Editing a nanobody against a metal-sulfur cluster assembly factor

The starting design was a 112-residue nanobody (VHH) set against a metal-sulfur cluster assembly factor from Micrococcaceae. Its structures and the outcomes below come from computer prediction rather than measurement, and real binding may differ.

Target: MTETEISASRAINLEPPPLRDVQVALKDVVDPDLGANVVDLGLLYGLEYGDNNALVITMTLTSAACPLAGMIEEQVGKALSGIVGRWQLNWVWMPPWGPDRITDAGRNQMRALGPPPSATTCSEVGRS

Starting nanobody: EVQLVESGGGLVQAGGSLRLSCVASGIISGTILLAWYRQPPGNERDWVATIIRGVLHYADSVKGRFTVSRDNAKNTLYLQMNSLEPEDTATYYCWDDDNNIWGQGTLVTVSS

Predicted structure:
Amino acid sequence: MTETEISASRAINLEPPPLRDVQVALKDVVDPDLGANVVDLGLLYGLEYGDNNALVITMTLTSAACPLAGMIEEQVGKALSGIVGRWQLNWVWMPPWGPDRITDAGRNQMRALGPPPSATTCSEVGRS
Amino acid sequence: EVQLVESGGGLVQAGGSLRLSCVASGIISGTILLAWYRQPPGNERDWVATIIRGVLHYADSVKGRFTVSRDNAKNTLYLQMNSLEPEDTATYYCWDDDNNIWGQGTLVTVSS
């Protein structure tokens, strides 16, 4: 283990941030098809610290067949970098997501982007 | 003033198809979120399908059988329902999220 890896490990053993700060950080994670962040789309079902202060993120997607999971996980890693050292993402499909979970802020984010995009990864991939 | 009117409901045998229409009294071409919901008899209203910024989303129970679409020239939202099952029996509502408006509903009854 290098000095850098050891130093990052020790920094992460500090008192974990409040979950509300984690939720705010996760607003940097954007659904690339809809253009709004995952918190305001209602995709974040839960945050909790588990054993050894490891963060458990419970999330869903707008469709179970959506290939966006890897992209969102990458963004989560970036958003939590330097904030939470141990986290895992638990994808769930129950309860099913619906548009009534979208907040007013999420709606405003999507309206600010304007007309529908010319391409989508979810609908077209699910079709194939 | 602004109203949504669903039509196309009726009685159909299992395995059959129906196409629901939702005609808006106003222009919907700029509407970001349009949806279909359904309320089975004696139950809560459940989400069925949504068009959000042109991206189509479906509840797992209808995926592969139902198709949502819109025709902006006709101010109309459609729900094509194929391979219908008795569990699809419900009153179907369209929803315009931008205007916060429900339609009156159209009844679909699927007999076995």

Numbering runs sequentially along each chain, without an antibody scheme. In the binder's CDR2, Ile52 lay against target Leu34, Trp97 and Met110, while Arg53 hydrogen-bonded to the target backbone at Leu34, Gly114 and Pro115. Framework Trp47 covered the target's Trp97 to Pro99, and CDR3 residues Asp97 and Asp98 formed salt bridges with the target's helical Arg107 and Arg111, respectively. Each mutant was made from the incumbent, the best design up to that point, and compared with it.

1. The D97E mutant was predicted to be a weaker binder than the incumbent. Glutamate kept the charge that paired binder Asp97 with target Arg107, but its extra methylene may have misplaced it. The complex could not be modelled reliably.

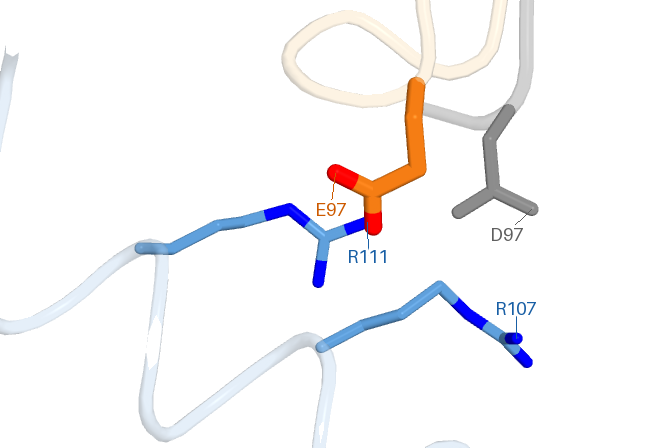
D97E near target Arg107 and Arg111, with the old side chain gray, the new one orange and target residues blue. The close-ups each come from a single predicted structure, whose polar contacts are dashed; the description keeps to bonds found in a majority of the models.

2. T50W/R53P was expected to bind far less tightly, and its pose was uncertain. In CDR2, a bulky ring replaced a threonine that only grazed target Pro99, while proline could not donate Arg53's hydrogen bonds. Either edit could have been responsible.

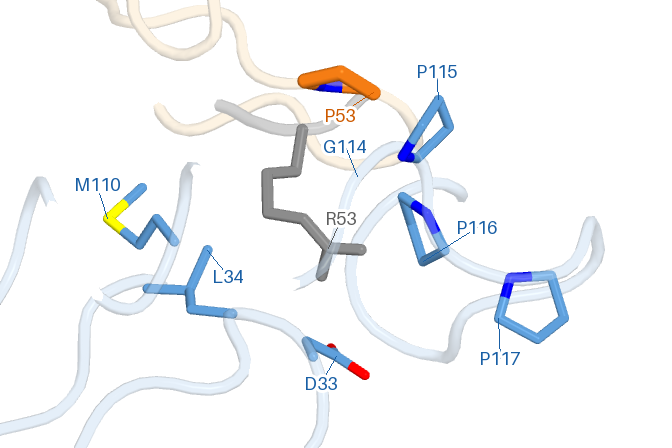
R53P beside target Leu34, Met110 and Gly114 to Pro117.

3. Introducing G54R decreased predicted affinity. This CDR2 glycine had just brushed target Pro116. Arginine may have crowded the loop or restricted its backbone, though no dependable structure showed which.

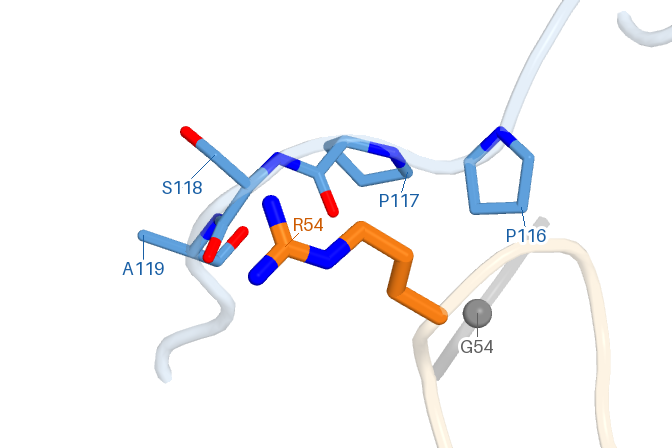
G54R, overlaid on the earlier design's pose, near target Pro116 to Ala119.

4. R53K/D98T appeared to diminish computed affinity, leaving the binder's placement unresolved. Lysine retained the positive charge but lacked arginine's broad array of hydrogen-bond donors, and threonine could not keep the salt bridge to target Arg111.

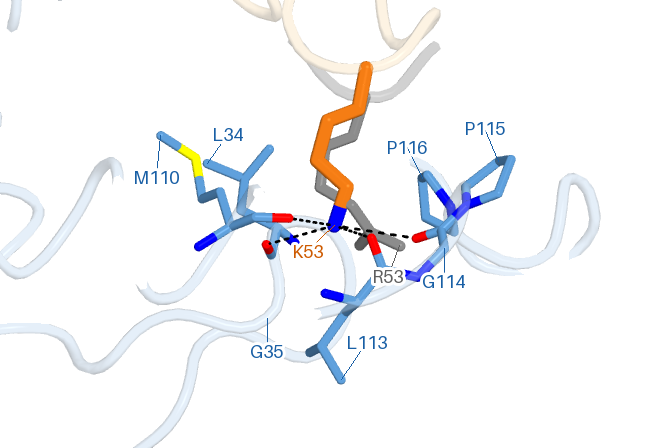
R53K beside target Leu34, Met110 and Gly114 to Pro116.

5. For R53Y, the modelled interface bound far worse. No trustworthy pose emerged, but a rigid ring with one hydroxyl probably could not reproduce arginine's bonds to three residues of the target backbone.

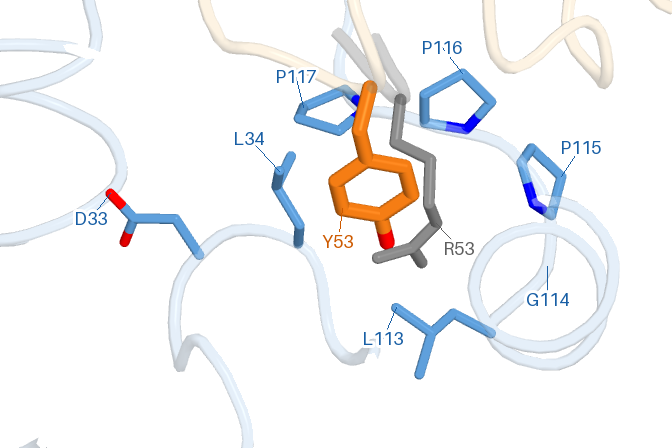
R53Y near target Leu34 and Leu113 to Pro117.

6. The I52F/R53Y mutant was the weaker binder in the prediction. It fell less than R53Y alone, so phenylalanine may have recovered something on the hydrophobic patch of target Leu34, Trp97 and Met110. The structure was too uncertain to confirm this.

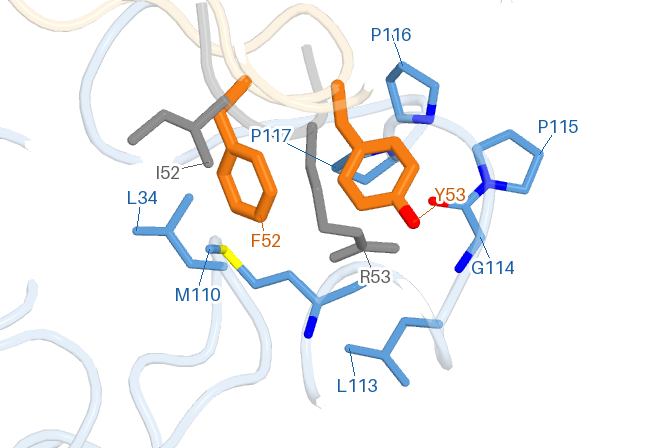
I52F/R53Y, overlaid on the earlier design's pose, near target Leu34, Met110 and Pro116.

7. R53W/D97E was predicted to bind much less tightly and had no well-defined pose. Glutamate had already been unfavorable alone, and the larger drop suggested that tryptophan was also a poor substitute for arginine against the target backbone.

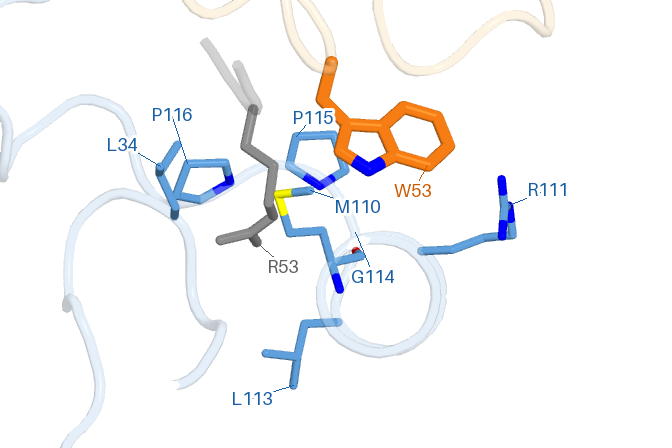
R53W beside target Leu34, Met110 and Gly114 to Pro116.

8. Introducing I32S/R53M sharply decreased expected affinity. Serine shortened the CDR1 side chain resting on target Arg111, and methionine offered much of arginine's reach without its donors. With the geometry in doubt, the two effects could not be separated.

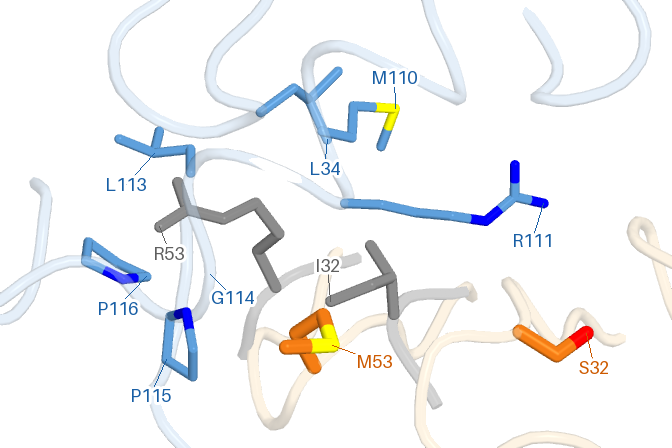
I32S/R53M near target Met110, Arg111 and Gly114 to Pro116.

9. G30D/T50S seemed to enhance predicted affinity greatly, and this mutant became the incumbent. The contacts did not explain the gain. Binder position 30, in CDR1, had no persistent target contact before or after, and Ser50 only skimmed target Pro99, as threonine had.

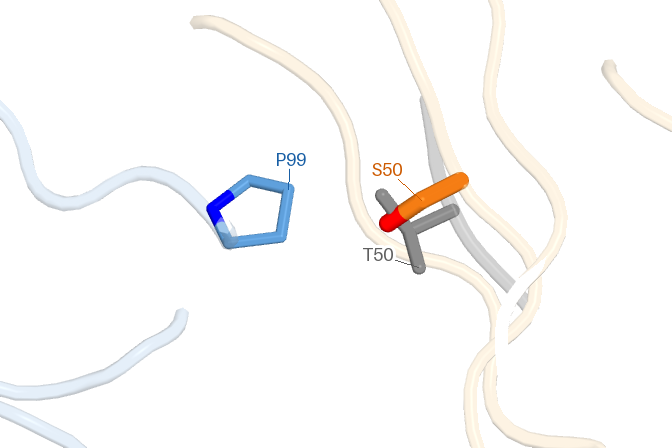
T50S beside target Pro99.

10. For R53N, the interface was computed to bind far worse. The shorter asparagine kept only the hydrogen bond to the backbone of target Gly114 and gave up arginine's packing on Leu34, Met110, Leu113 and Pro116. Elsewhere, binder Asp97 lost a salt bridge that it made to target Arg111 in the incumbent.

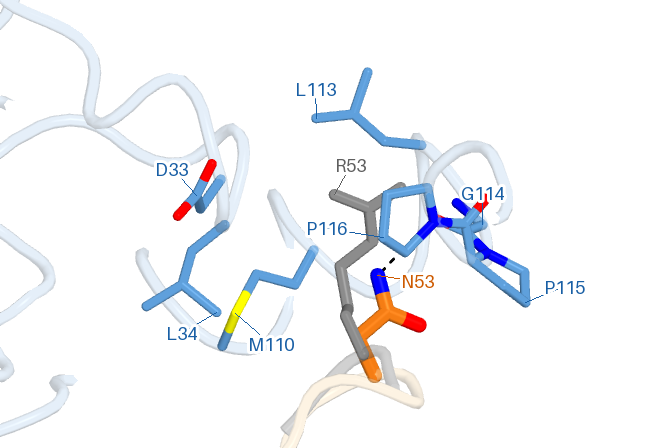
R53N near target Leu34, Met110 and Leu113 to Pro116.

11. The R53N/D97G mutant was predicted to be the stronger binder, and both edits were carried forward. Binder Asn53 now hydrogen-bonded to the backbone of target Met110 as well as Gly114. Glycine gave up Asp97's salt bridges, but binder Leu33 gained packing on target Ile102 and Arg107, and framework Tyr37 on Pro99. Since R53N alone had fared badly, removing the aspartate side chain may have let the binder settle where the shorter residue could work.

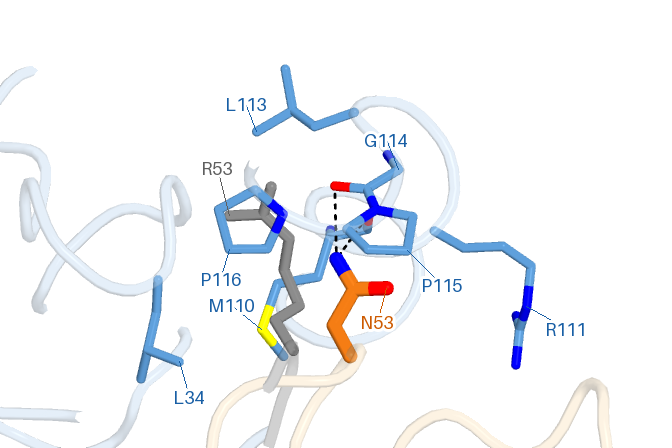
R53N beside target Met110, Arg111 and Gly114.

12. H57M was expected to bind more tightly and became the incumbent. At this CDR2 position, methionine kept histidine's packing on target Leu34 and Thr62 but not on Ser123, while binder Val55 regained contact with Leu34. A flexible, nonpolar chain plausibly suited that leucine better than a polar ring.

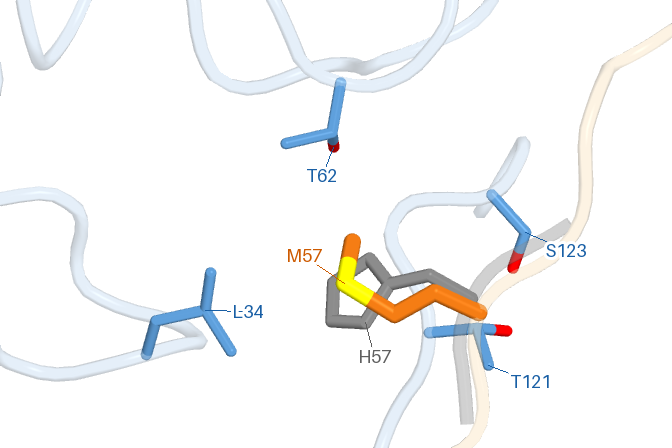
H57M near target Leu34, Thr62 and Ser123.

13. Introducing I32D/W95F greatly decreased modelled affinity. Binder Asp32 formed a salt bridge with target Arg111 but lost isoleucine's packing there and on Met110. In CDR3, the smaller Phe95 stayed on target Asp100 but left Pro99, and binder Leu33 and Ile52 both came off target Ile102. The new charge pair apparently did not repay the lost packing.

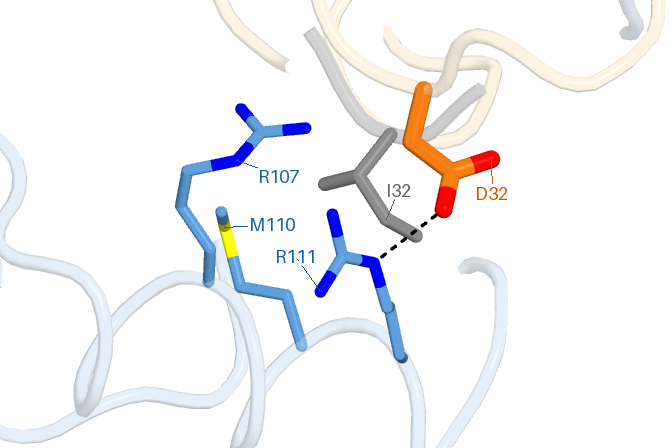
I32D near target Arg107, Met110 and Arg111.

14. S50R appeared to diminish predicted affinity severely. Serine had sat at the edge of target Pro99, where a long, charged side chain probably found little room. The mutant could not be placed with confidence.

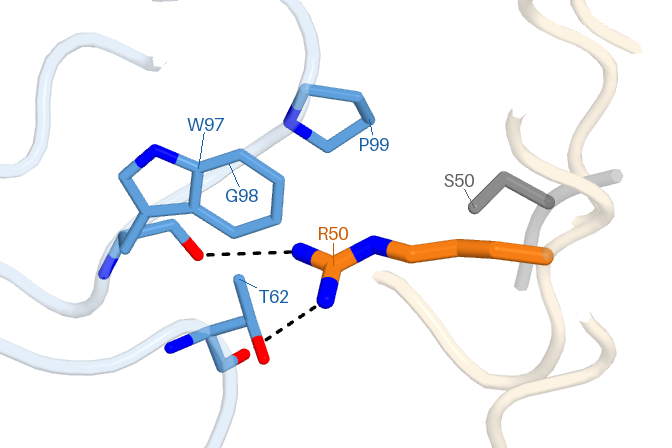
S50R near target Thr62 and Trp97 to Pro99.

15. For T31S/V55L, the modelled interface bound about the same, so the incumbent stayed. Binder position 31 made no lasting target contact with either side chain. In CDR2, Leu55 kept valine's contact with target Pro116 but traded Leu34 and Thr120 for Ser123.

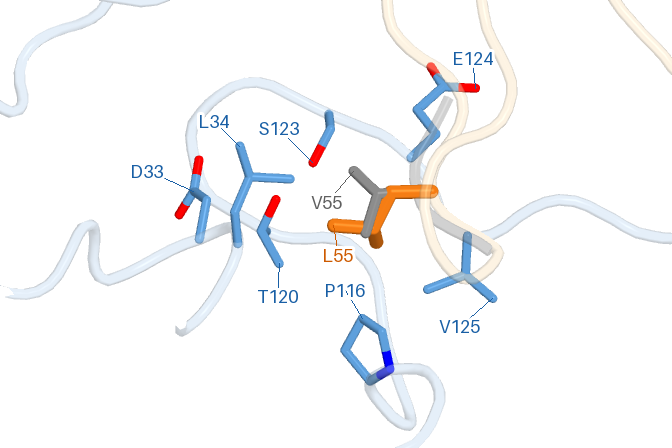
V55L near target Leu34, Pro116, Thr120 and Ser123.

16. The V55L mutant was predicted to be neither stronger nor weaker and was not kept. Here leucine touched target Leu34 and Pro116 and reached Val125 in place of Thr120. This stretch of the target seemed to accept either aliphatic side chain.

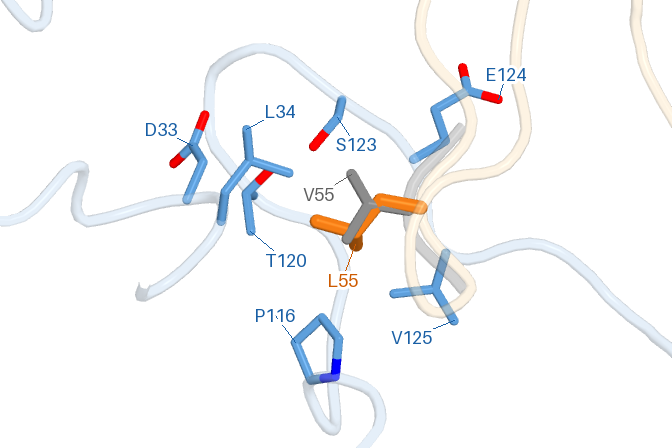
V55L near target Leu34, Pro116, Thr120 and Val125.

17. I52S/V55I was computed to bind far less tightly, with no reliable pose. In the incumbent, Ile52 touched target Leu34, Trp97, Pro99, Ile102 and Met110, a hydrophobic hollow that serine could hardly fill. That was the likelier cause, though V55I was not tested alone.

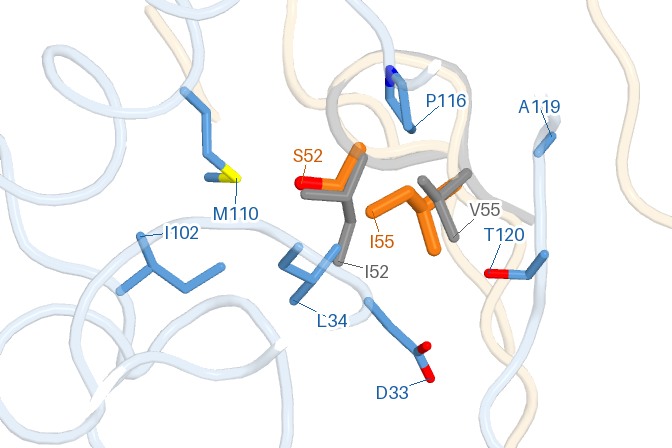
I52S/V55I, overlaid on the earlier design's pose, near target Leu34, Ile102, Met110 and Pro116.

18. Introducing S50T/V55L left predicted affinity essentially unchanged, and the incumbent stood. Binder Thr50 packed on target Pro99 and Leu55 on Pro116 and Val125, while binder Ile52 lost Leu34 and Ile102. Restoring threonine at so little cost hinted that G30D had driven the gain in mutant 9, although the background had since changed.

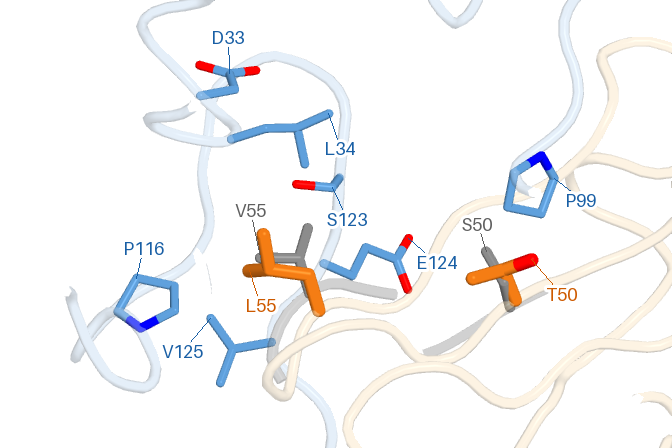
S50T/V55L near target Leu34, Pro99, Pro116 and Val125.

19. N53Y/G97W seemed to diminish expected affinity greatly. Binder Tyr53 spread over target Gly114 to Pro116 but kept only the hydrogen bond to Met110. Binder Trp97 packed on target Ile102 and Arg107, with a backbone hydrogen bond to the latter. However, binder Leu33 lost those same two partners and Tyr37 lost target Pro99, suggesting that the added bulk displaced useful packing.

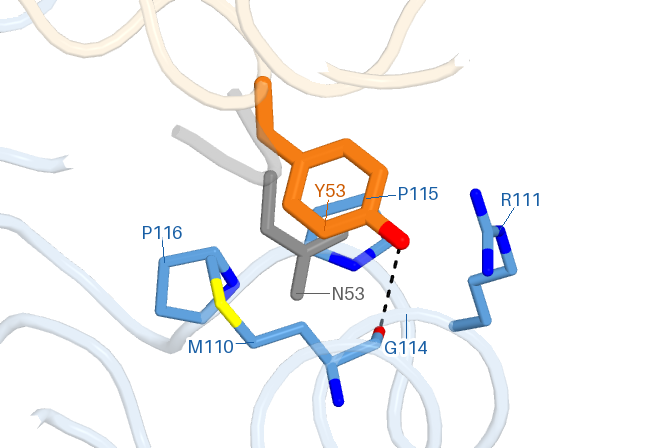
N53Y near target Met110 and Gly114 to Pro116.

The best design overall was mutant 12, carrying G30D/T50S/R53N/H57M/D97G. It had a confidently modelled interface and was predicted to bind far better than the start.

Final nanobody: EVQLVESGGGLVQAGGSLRLSCVASGIISDTILLAWYRQPPGNERDWVASIINGVLMYADSVKGRFTVSRDNAKNTLYLQMNSLEPEDTATYYCWDGDNNIWGQGTLVTVSS

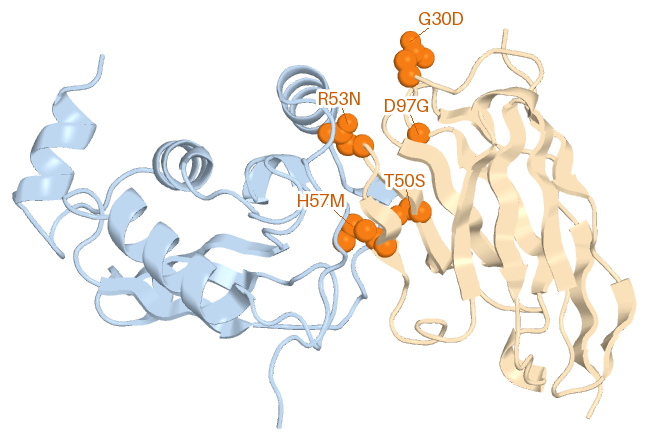
The whole final complex, with the target pale blue, the binder pale orange and side chains that differ from the start as orange spheres.

Against this target, the predictions favored a hydrophobic center. Binder Ile52 filled the hollow between target Leu34, Trp97, Pro99, Ile102 and Met110, with Ile32 and Leu33 packing alongside and Trp47 and Trp95 meeting Pro99. Methionine at binder position 57 and valine or leucine at 55 suited the region around target Leu34. Polar contacts completed the final interface, joining binder Tyr37 to target Asp100, Asp60 and Lys63 to target Ser63, and Asp98 to target Arg111.

Binder position 53 did best with a side chain making several hydrogen bonds to the target backbone: arginine with Asp97, or, better, asparagine with Gly97. Position 50 favored a small serine or threonine, and Asp30 accompanied the largest gain without a steady target contact. The predictions argued against aromatic rings at 53, bulk at 50, 54 or 97, and small polar residues at 32 or 52, although several of these were tested only alongside another edit.